The target is a bacterial protein containing a flavin reductase-like domain, and the binder is a nanobody of 125 residues. The site is mostly loop, with a few residues from neighboring strands.

Target sequence: MSVQPVEISKAYRLLQVGSTTMISAKYDGVENVMSAAWVGLAGERKVVAYIGTQAFTRQLVEKSGYFVVQIPVVSQMATVLYAGGRSSADAPDKNDTIPFFYQPEFDLPLVAGCAGWLVCKVMPYPDIQQQHNLFMGDIVAAWSDDRVFRNGHWIFDDAPDELRTVHYVAGGQFYAIGKGSKFDHGPGQD

Starting nanobody: QVQLVESGGGLVQTGGSLRLSCAASGRTSSIALVGWFRQAPGKEREFVSSIFWDVDQTFYANSVKGRFTISRDNAKNTVYLQMNSLKAEDTAVYYCAAERKGRVYYVSEEKYNYWGQGTQVTVSS

A model of the two together, with the target as the first chain:
């Protein structure tokens, strides 16, 4: 084992071992979903998402002021790859078959089959949005599939493997979340 | 056009189990979601559970979580509701219902396009 340099143009991929997401939005009856690998927390109740100018979903987010972040699972790898703008000659019909559902409180499409959903209200920071394509959002609602997320914690060991979260690492490659370990230690995290 | 036929209702003692079936026929390819509602005497009909036809996504009312399990057998075009640990308050007519593909509002009975005739479940002490 040795330390080796990583080419700067690929260095960002070292951070692409986190949860892969999908972002959906809706405005004036038009809805869309995209895959998003560059979503993170900006605090316990805030997310930050990179949404490029080429993404159709971006204009829906800008106009509606809302986006949904969903946490996909193993059974959805093909959907995640397709929604990310990747196409395969073997892929079945795509956005026409993505199953959405709605919670009564929000006119926002949630992707069925995911393990978690976050409804985010866009915070108005137009300079960061224009210059850096970053959308900060307040989390105003959240739901989970309680087979794998209970009492505020992810739990995969008792669930079918197809419900594990997926982690896209570039090049068409996914990993599923692995075996968990729990350590008794220190402070701070619930 | 979709037709739904429930079966499996009956009389059972508290703590017992029943399995309801909902057989779908007709244009079942148009179905997005199949659900169960129930109506006790003198009460409004309420959501119990639902399942997507083609996706592994289920929904449960809080009052039945952990006791009821919804499942499907797409080869038989049938949805099942396994009801365990039954209580007197589970006594009701149980209705199977389906939503067409499109926007799915699983808890809102007015969004369901097709309804069965209902099957009586009676839980006695």
């Amino acid at each position: 084992m040795s330390v080796q340099p990583v080419e700067i143009s690929k260095a960002y991929r070292l951070l692409q071992v986190g949860s892969t997401t999908m972002i959906s939005a809706k405005y004036d009856g038009v809805e869309n979903v995209m895959s998003a690998a560059w979503v993170g927390l900006a605090g316990e109740r805030k997310v930050v998402a990179y949404i490029g100018t080429q993404a159709f979903t971006r204009q829906l987010v800008e106009k509606s002021g809302y986006f949904v972040v969903q946490i996909p699972v193993v059974s959805q790898m093909a959907t995640v790859l397709y929604a990310g703008g990747r196409s395969s000659a073997d892929a079945p019909d795509k956005n026409d078959t993505i199953p959405f559902f709605y919670q009564p409180e929000f006119d926002l499409p949630l992707v069925a089959g995911c393990a978690g959903w976050l409804v985010c209200k866009v915070m108005p920071y137009p300079d960061i949005q224009q210059q850096h394509n970053l959308f900060m959002g307040d989390i105003v609602a959240a739901w989970s599939d309680d087979r794998v997320f209970r009492n505020g914690h992810w739990i995969f060991d008792d669930a079918p493997d197809e419900l594990r979260t997926v982690h896209y690492v570039a090049g068409g490659q996914f990993y599923a979340i692995g075996k968990g370990s729990k350590f008794d230690h220190g402070p701070g995290q619930d | 056009q979709v037709q739904l036929v429930e079966s499996g209702g009956g009389l059972v003692q508290t703590g017992g189990s029943l399995r309801l079936s909902c057989a779908a026929s007709g244009r079942t390819s148009s179905i997005a979601l199949v659900g169960w509602f129930r109506q006790a005497p003198g009460k409004e009909r309420e959501f119990v559970s639902s399942i997507f036809w083609d996706v592994d996504q289920t929904f449960y009312a809080n009052s039945v979580k952990g006791r009821f399990t919804i499942s499907r057998d797409n080869a038989k075009n049938t949805v099942y509701l396994q009801m365990n640990s039954l209580k007197a308050e589970d006594t009701a007519v149980y209705y199977c219902a389906a939503e067409r593909k499109g926007r799915v509002y699983y808890v809102s009975e007015e969004k369901y396009n097709y309804w069965g005739q209902g099957t009586q479940v009676t839980v006695s002490s």

Numbering runs sequentially along each chain, without an antibody numbering scheme. All structures here are computed, and every binding outcome is a prediction drawn from a modeled interface, with nothing measured.

The starting nanobody engages through two loops. In CDR2, F52, V55, Q57 and F59 cover a patch formed by target P99, F101, A112 and W117, while binder D56 pairs with target R147. CDR3 runs alongside target F101, Y102 and Q103. Each step makes one edit to the parent, meaning the best design so far.

Should V107→L, in CDR3, be a priority when choosing which binders to make?

Result: Yes, predicted binding rises. Valine only grazes target P104, whereas leucine rests against it. The extra carbon probably lets the side chain reach the proline's nonpolar ring. This variant becomes the parent.

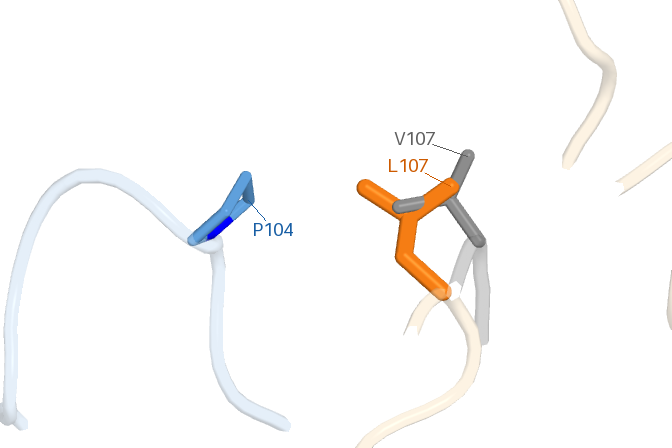
V107→L beside target P104, with the old side chain in gray, the new one in orange and target residues in blue. The close-ups each come from a single predicted structure, whose polar contacts are dashed; the discussion ignores those that don't recur across predictions.

Is R103→Y, in CDR3, a good idea or a bad idea for binding?

Result: A bad idea; predicted affinity drops sharply. The parent's arginine forms a salt bridge with target E31 and lies against target Y102. Tyrosine cannot supply that positive charge, a plausible cause, though the variant has no reliable modeled placement to inspect. The parent stays.

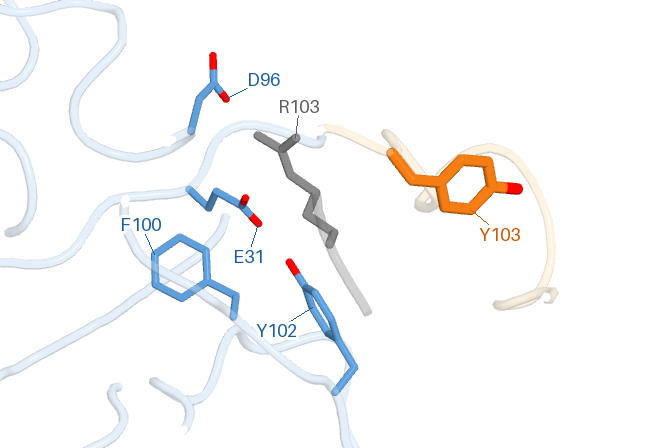
R103→Y laid onto the parent's pose, with target E31, D96, F100 and Y102.

Is the L107→Y variant likely to gain or lose affinity for the target?

Result: Likely to gain. Leucine contacts target P104, while tyrosine lies against both P104 and Q103, probably helped by its broad, flat ring. Elsewhere, binder R103 gains a salt bridge to target D96, and binder K65 loses one to target D146. Y107 is carried forward.

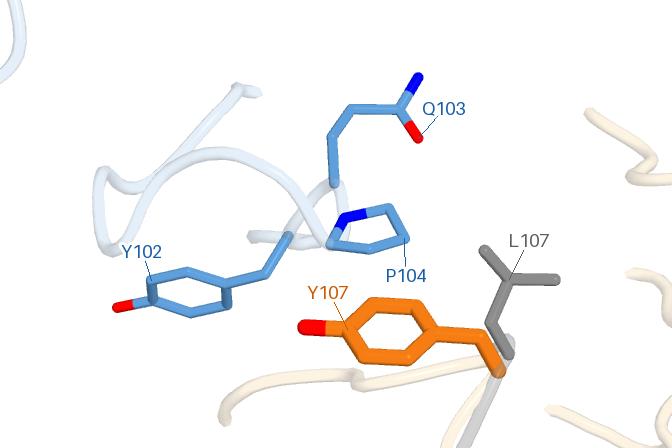
L107→Y with target Y102, Q103 and P104.

Good or bad for binding: Y107→I?

Result: Bad, according to the prediction. Isoleucine gives up target Q103 and only brushes P104, suggesting that a compact, branched side chain covers this surface poorly. Among other shifts, binder V104 loses a backbone hydrogen bond to target F100, and the K65 salt bridge returns as the one from binder R103 to target D96 disappears. Tyrosine stays.

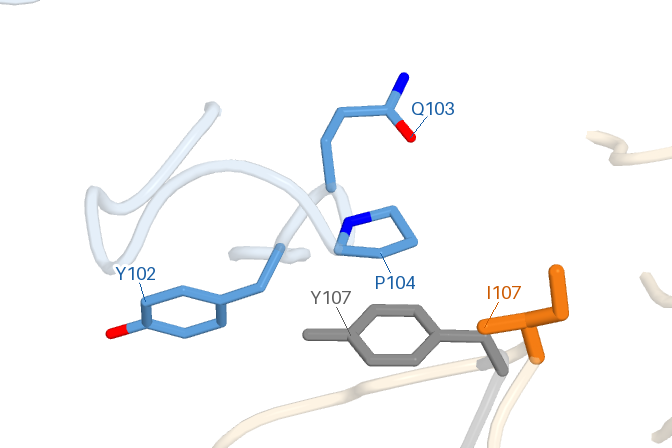
Y107→I with target Y102, Q103 and P104.

Would the Y107→H variant hurt the binder's grip on the target?

Result: Yes, it is expected to weaken binding. Histidine keeps contact with target P104 and adds a hydrogen bond to the backbone of target Y102, but no longer lies against target Q103. The bridge from binder R103 to target D96 also goes. The new bond apparently cannot make up for these losses, and the parent stands.

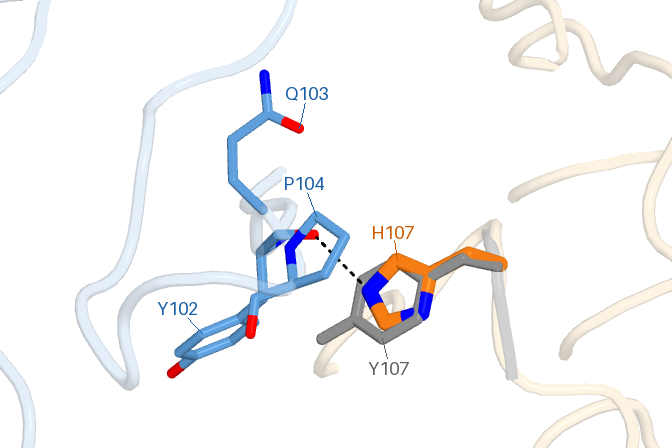
Y107→H with target Y102, Q103 and P104.

Is the Y105→V variant, in CDR3, expected to keep, gain or lose binding?

Result: Likely to lose binding. Binder Y105 rests against target Y102, which valine hardly reaches, and binder Q57 also loses contact with target F101. A small aliphatic group seems a poor substitute for contact between two aromatic residues, so Y105 is kept.

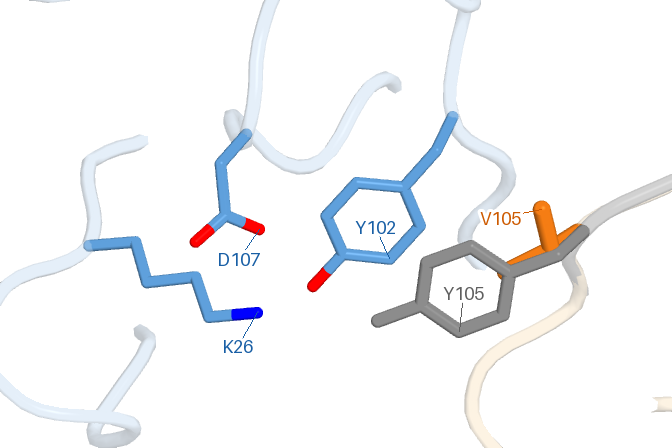
Y105→V with target K26, Y102 and D107.

Does Y106→L, also in CDR3, deserve priority?

Result: No, predicted binding falls. Tyrosine touches target Q103 and hydrogen bonds to it. Leucine, with no polar group to offer, contacts target F101 instead. CDR2 shifts too: V55 leaves target P99 and A112, and Q57 trades target F101 for G113, C114 and D145. The lost bond may be only part of the cost. The edit is dropped.

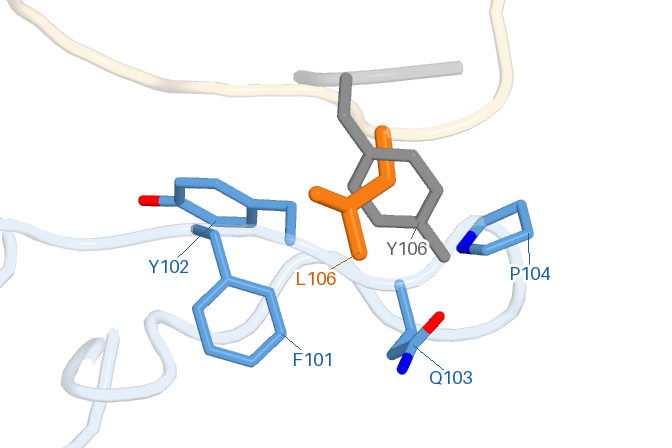
Y106→L with target F101, Y102, Q103 and P104.

How about R103→T: good idea or bad?

Result: Bad idea; modeled binding drops. Arginine makes salt bridges to target E31 and D96 in this parent. Threonine hydrogen bonds to E31 and touches target F100 and Y102, but a short, neutral side chain probably cannot replace the charge pairing. CDR2 contacts also rearrange. Arginine remains.

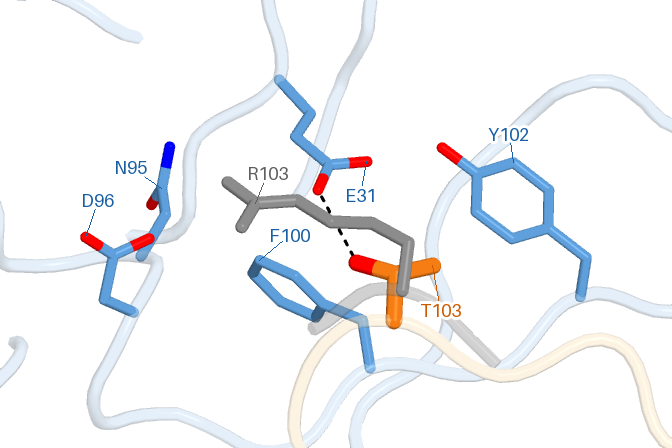
R103→T with target E31, N95, D96, F100 and Y102.

Would you expect Y107→M to gain or lose affinity?

Result: It is likely to lose affinity. Methionine reaches target P104 but lacks tyrosine's contact with target Q103, and binding is predicted to fall even though binder K65 regains its bridge to target D146. Length without a broad ring seems insufficient here. The parent is unchanged.

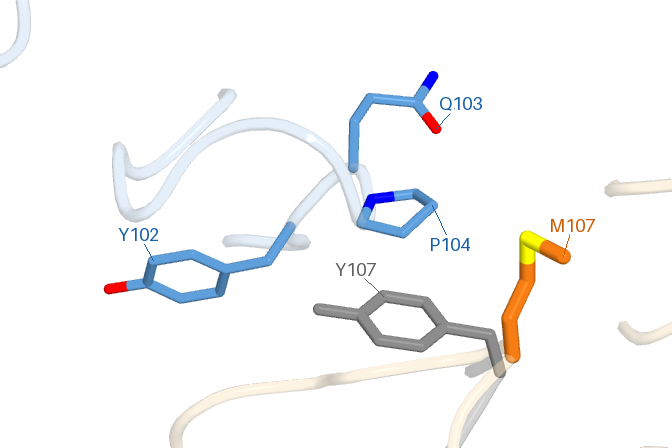
Y107→M with target Y102, Q103 and P104.

Is G102→L, in CDR3, good or bad for binding?

Result: Good, in the model. Glycine, with no side chain, scarcely meets target F100. Leucine settles against target T97 and P99, and its backbone hydrogen bonds with that of F100. Next door, binder R103 loses its bridge to target D96 but gains contact with F100 and hydrogen bonds to the backbone of target N95 and I98. Leucine probably both covers unused surface and steadies the loop. This variant is the new parent.

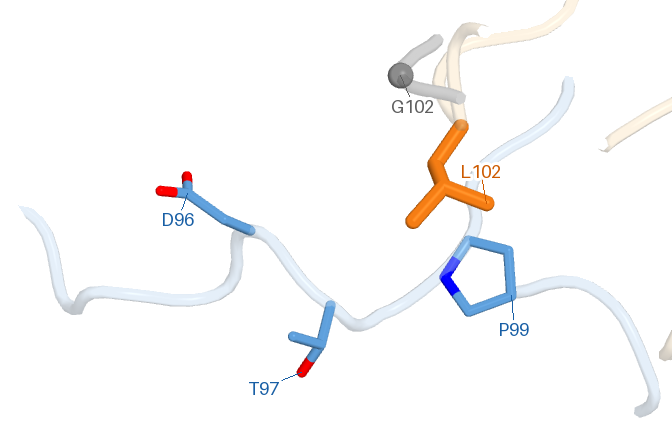
G102→L with target D96, T97 and P99.

With binder L102 in place, would Y106→L hurt the grip on the target?

Result: Yes, predicted binding weakens greatly. Leucine again exchanges the hydrogen bond to target Q103 for contact with target F101. This time binder Y105 also loses hydrogen bonds to target K26 and D107, which may explain the steeper fall. The parent keeps Y106.

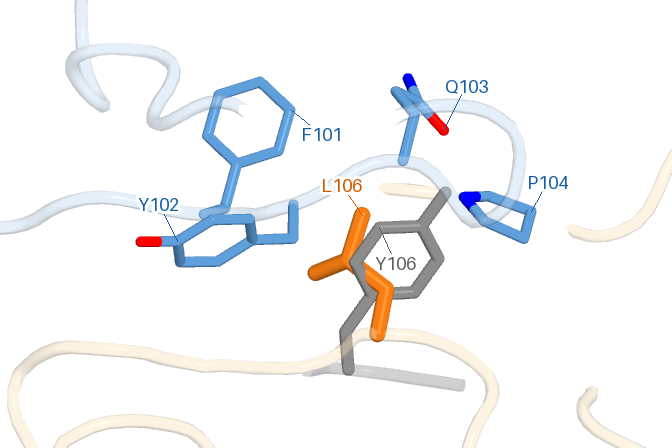
Y106→L with target F101, Y102, Q103 and P104.

Should we expect Q57→D, in CDR2, to keep, gain or lose binding?

Result: It is likely to lose a great deal, and the model finds no convincing way to seat it. Glutamine fits against target F101, A112 and W117 and hydrogen bonds to the backbone of target G113. Aspartate is shorter, lacks the amide donor and would bring a charge into a largely nonpolar patch, any of which could matter. Q57 stays.

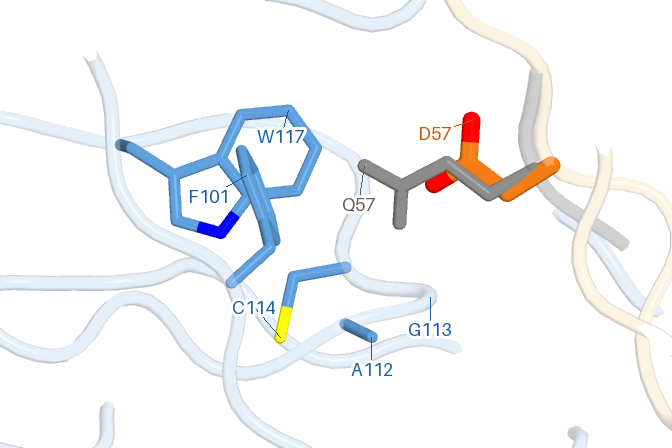
Q57→D laid onto the parent's pose, with target F101, A112, G113, C114 and W117.

Should Y106→W move up the list of binders to make?

Result: There is no particular reason; predicted binding is about the same. Like tyrosine, tryptophan hydrogen bonds to target Q103. It adds a bond to the backbone of target Y102 and contact with target P104, but binder Y105 loses its bonds to target K26 and D107. Gains and losses appear to cancel, and the parent is retained.

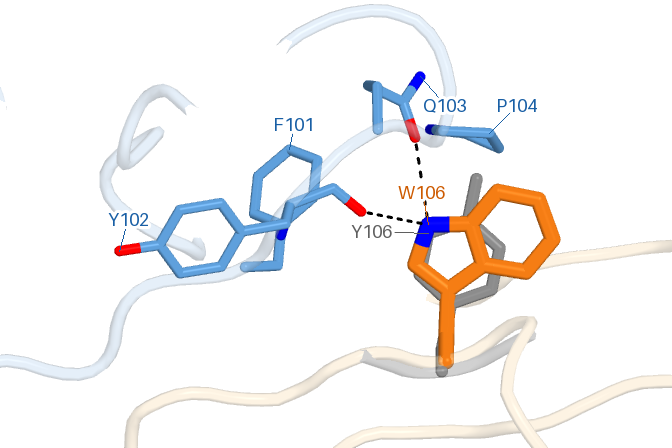
Y106→W with target F101, Y102, Q103 and P104.

Good idea or bad idea: Y107→V, restoring the starting residue?

Result: Bad idea; expected binding drops steeply, and no dependable complex emerges. Valine is probably too short to cover target Q103 and P104 as tyrosine does. That alone does not explain the severity, since the starting design also has valine here. Y107 is retained.

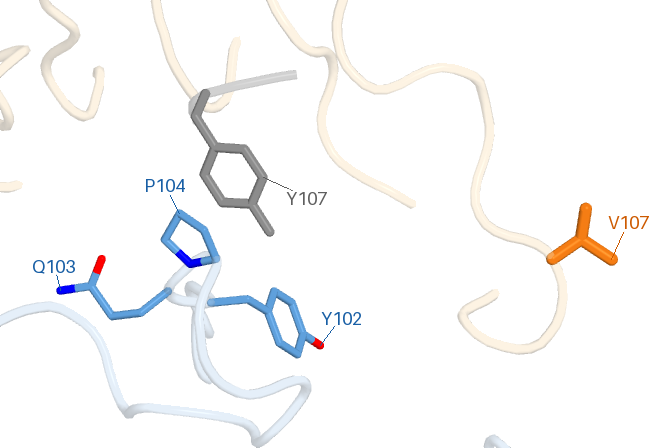
Y107→V laid onto the parent's pose, with target Y102, Q103 and P104.

Is R103→V more likely to gain affinity or to lose it?

Result: Likely to lose it, by a wide margin. Valine still touches target F100 and Y102, but forfeits the salt bridge to target E31 and the hydrogen bonds to the backbone of target N95 and I98. Binder Y105 also loses its bond to target D107. Nonpolar contact alone seems unable to replace arginine's charged tip, so the parent stands.

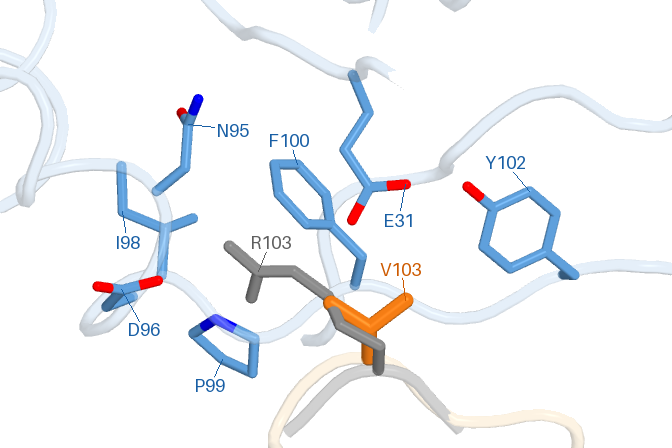
R103→V with target E31, N95, D96, I98, P99, F100 and Y102.

For binding, is D56→E in CDR2 good or bad?

Result: Bad, as modeled. Aspartate holds target R147 through a salt bridge and a backbone hydrogen bond. Glutamate has the same charge yet makes only glancing contact, and binder Q57 and V104 both lose contact with target F101. The extra carbon probably spoils the spacing of the ion pair. D56 is kept.

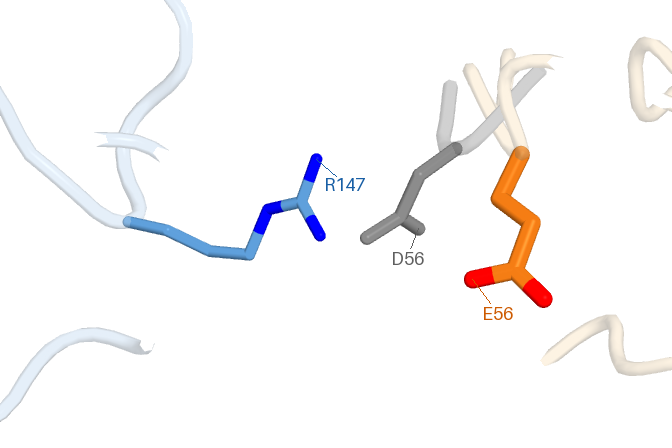
D56→E beside target R147.

Would Y106→F loosen the binder's hold?

Result: Yes, binding is predicted to weaken. Phenylalanine lies against target F101 and Q103 but, lacking tyrosine's hydroxyl, cannot hydrogen bond to Q103. Binder Y105 loses its bonds to target K26 and D107, though that also happens with tryptophan at little net cost. The comparison suggests that the bond to Q103 matters. The edit is set aside.

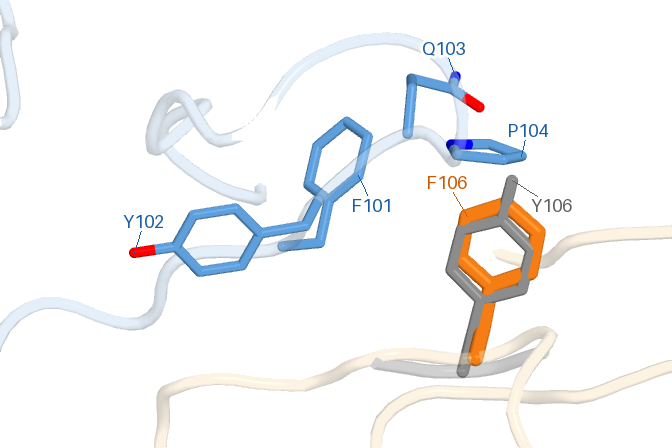
Y106→F with target F101, Y102, Q103 and P104.

Is the Y107→L variant expected to keep, gain or lose binding?

Result: Likely to lose binding heavily, with no trustworthy placement on the target. It removes the ring that covers target Q103 and P104. Leucine improves on valine in the first step, but here the comparison is with tyrosine, in a loop that carries L102. The contacts do not explain why the fall is so large. The parent stays.

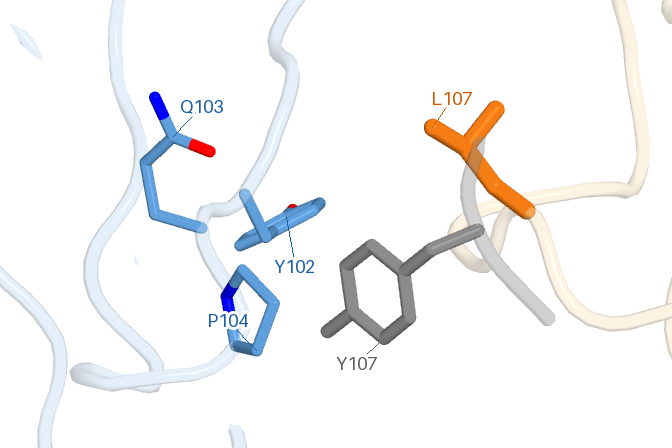
Y107→L laid onto the parent's pose, with target Y102, Q103 and P104.

The best design overall is G102→L/V107→Y, reached at step 10. It is predicted to bind far better than the starting nanobody, and its interface is modeled with confidence.

Final nanobody: QVQLVESGGGLVQTGGSLRLSCAASGRTSSIALVGWFRQAPGKEREFVSSIFWDVDQTFYANSVKGRFTISRDNAKNTVYLQMNSLKAEDTAVYYCAAERKLRVYYYSEEKYNYWGQGTQVTVSS

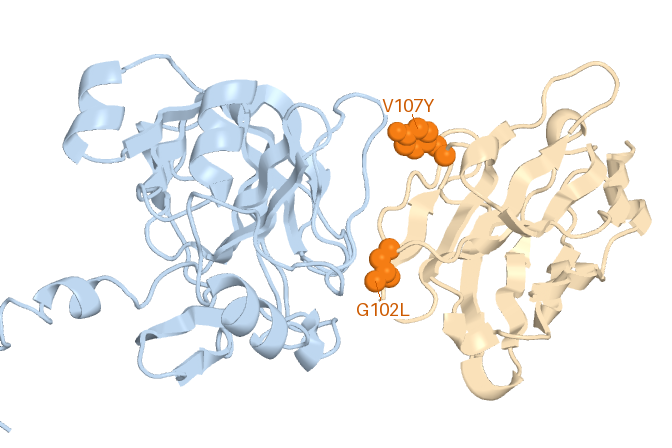
The whole final complex, with the target in pale blue, the binder in pale orange and the side chains changed from the start as orange spheres.

The predictions favor a CDR3 that follows the target's loop from T97 to P104, pairing backbone to backbone through binder L102 and V104. At the ends of this stretch, they favor leucine at binder position 102 to cover target T97 and P99, and tyrosine at 107 to span target Q103 and P104. Smaller or aliphatic replacements at 107 all fare worse.

Between them, binder position 103 is best served by arginine, which reaches target E31 and nearby backbone. Position 105 prefers tyrosine to valine against target Y102. Position 106 suits a ring that can hydrogen bond to target Q103, either tyrosine or tryptophan.

In CDR2, the predictions favor the short acid D56 opposite target R147 and the neutral amide Q57 against target F101, A112 and W117. The binder's F52, V55 and F59 add nonpolar contact but are untested. The edits to avoid are those that remove the charge at binder position 103, strip the polar group from 106, shrink the rings at 105 or 107, lengthen the acid at 56 or put aspartate at 57.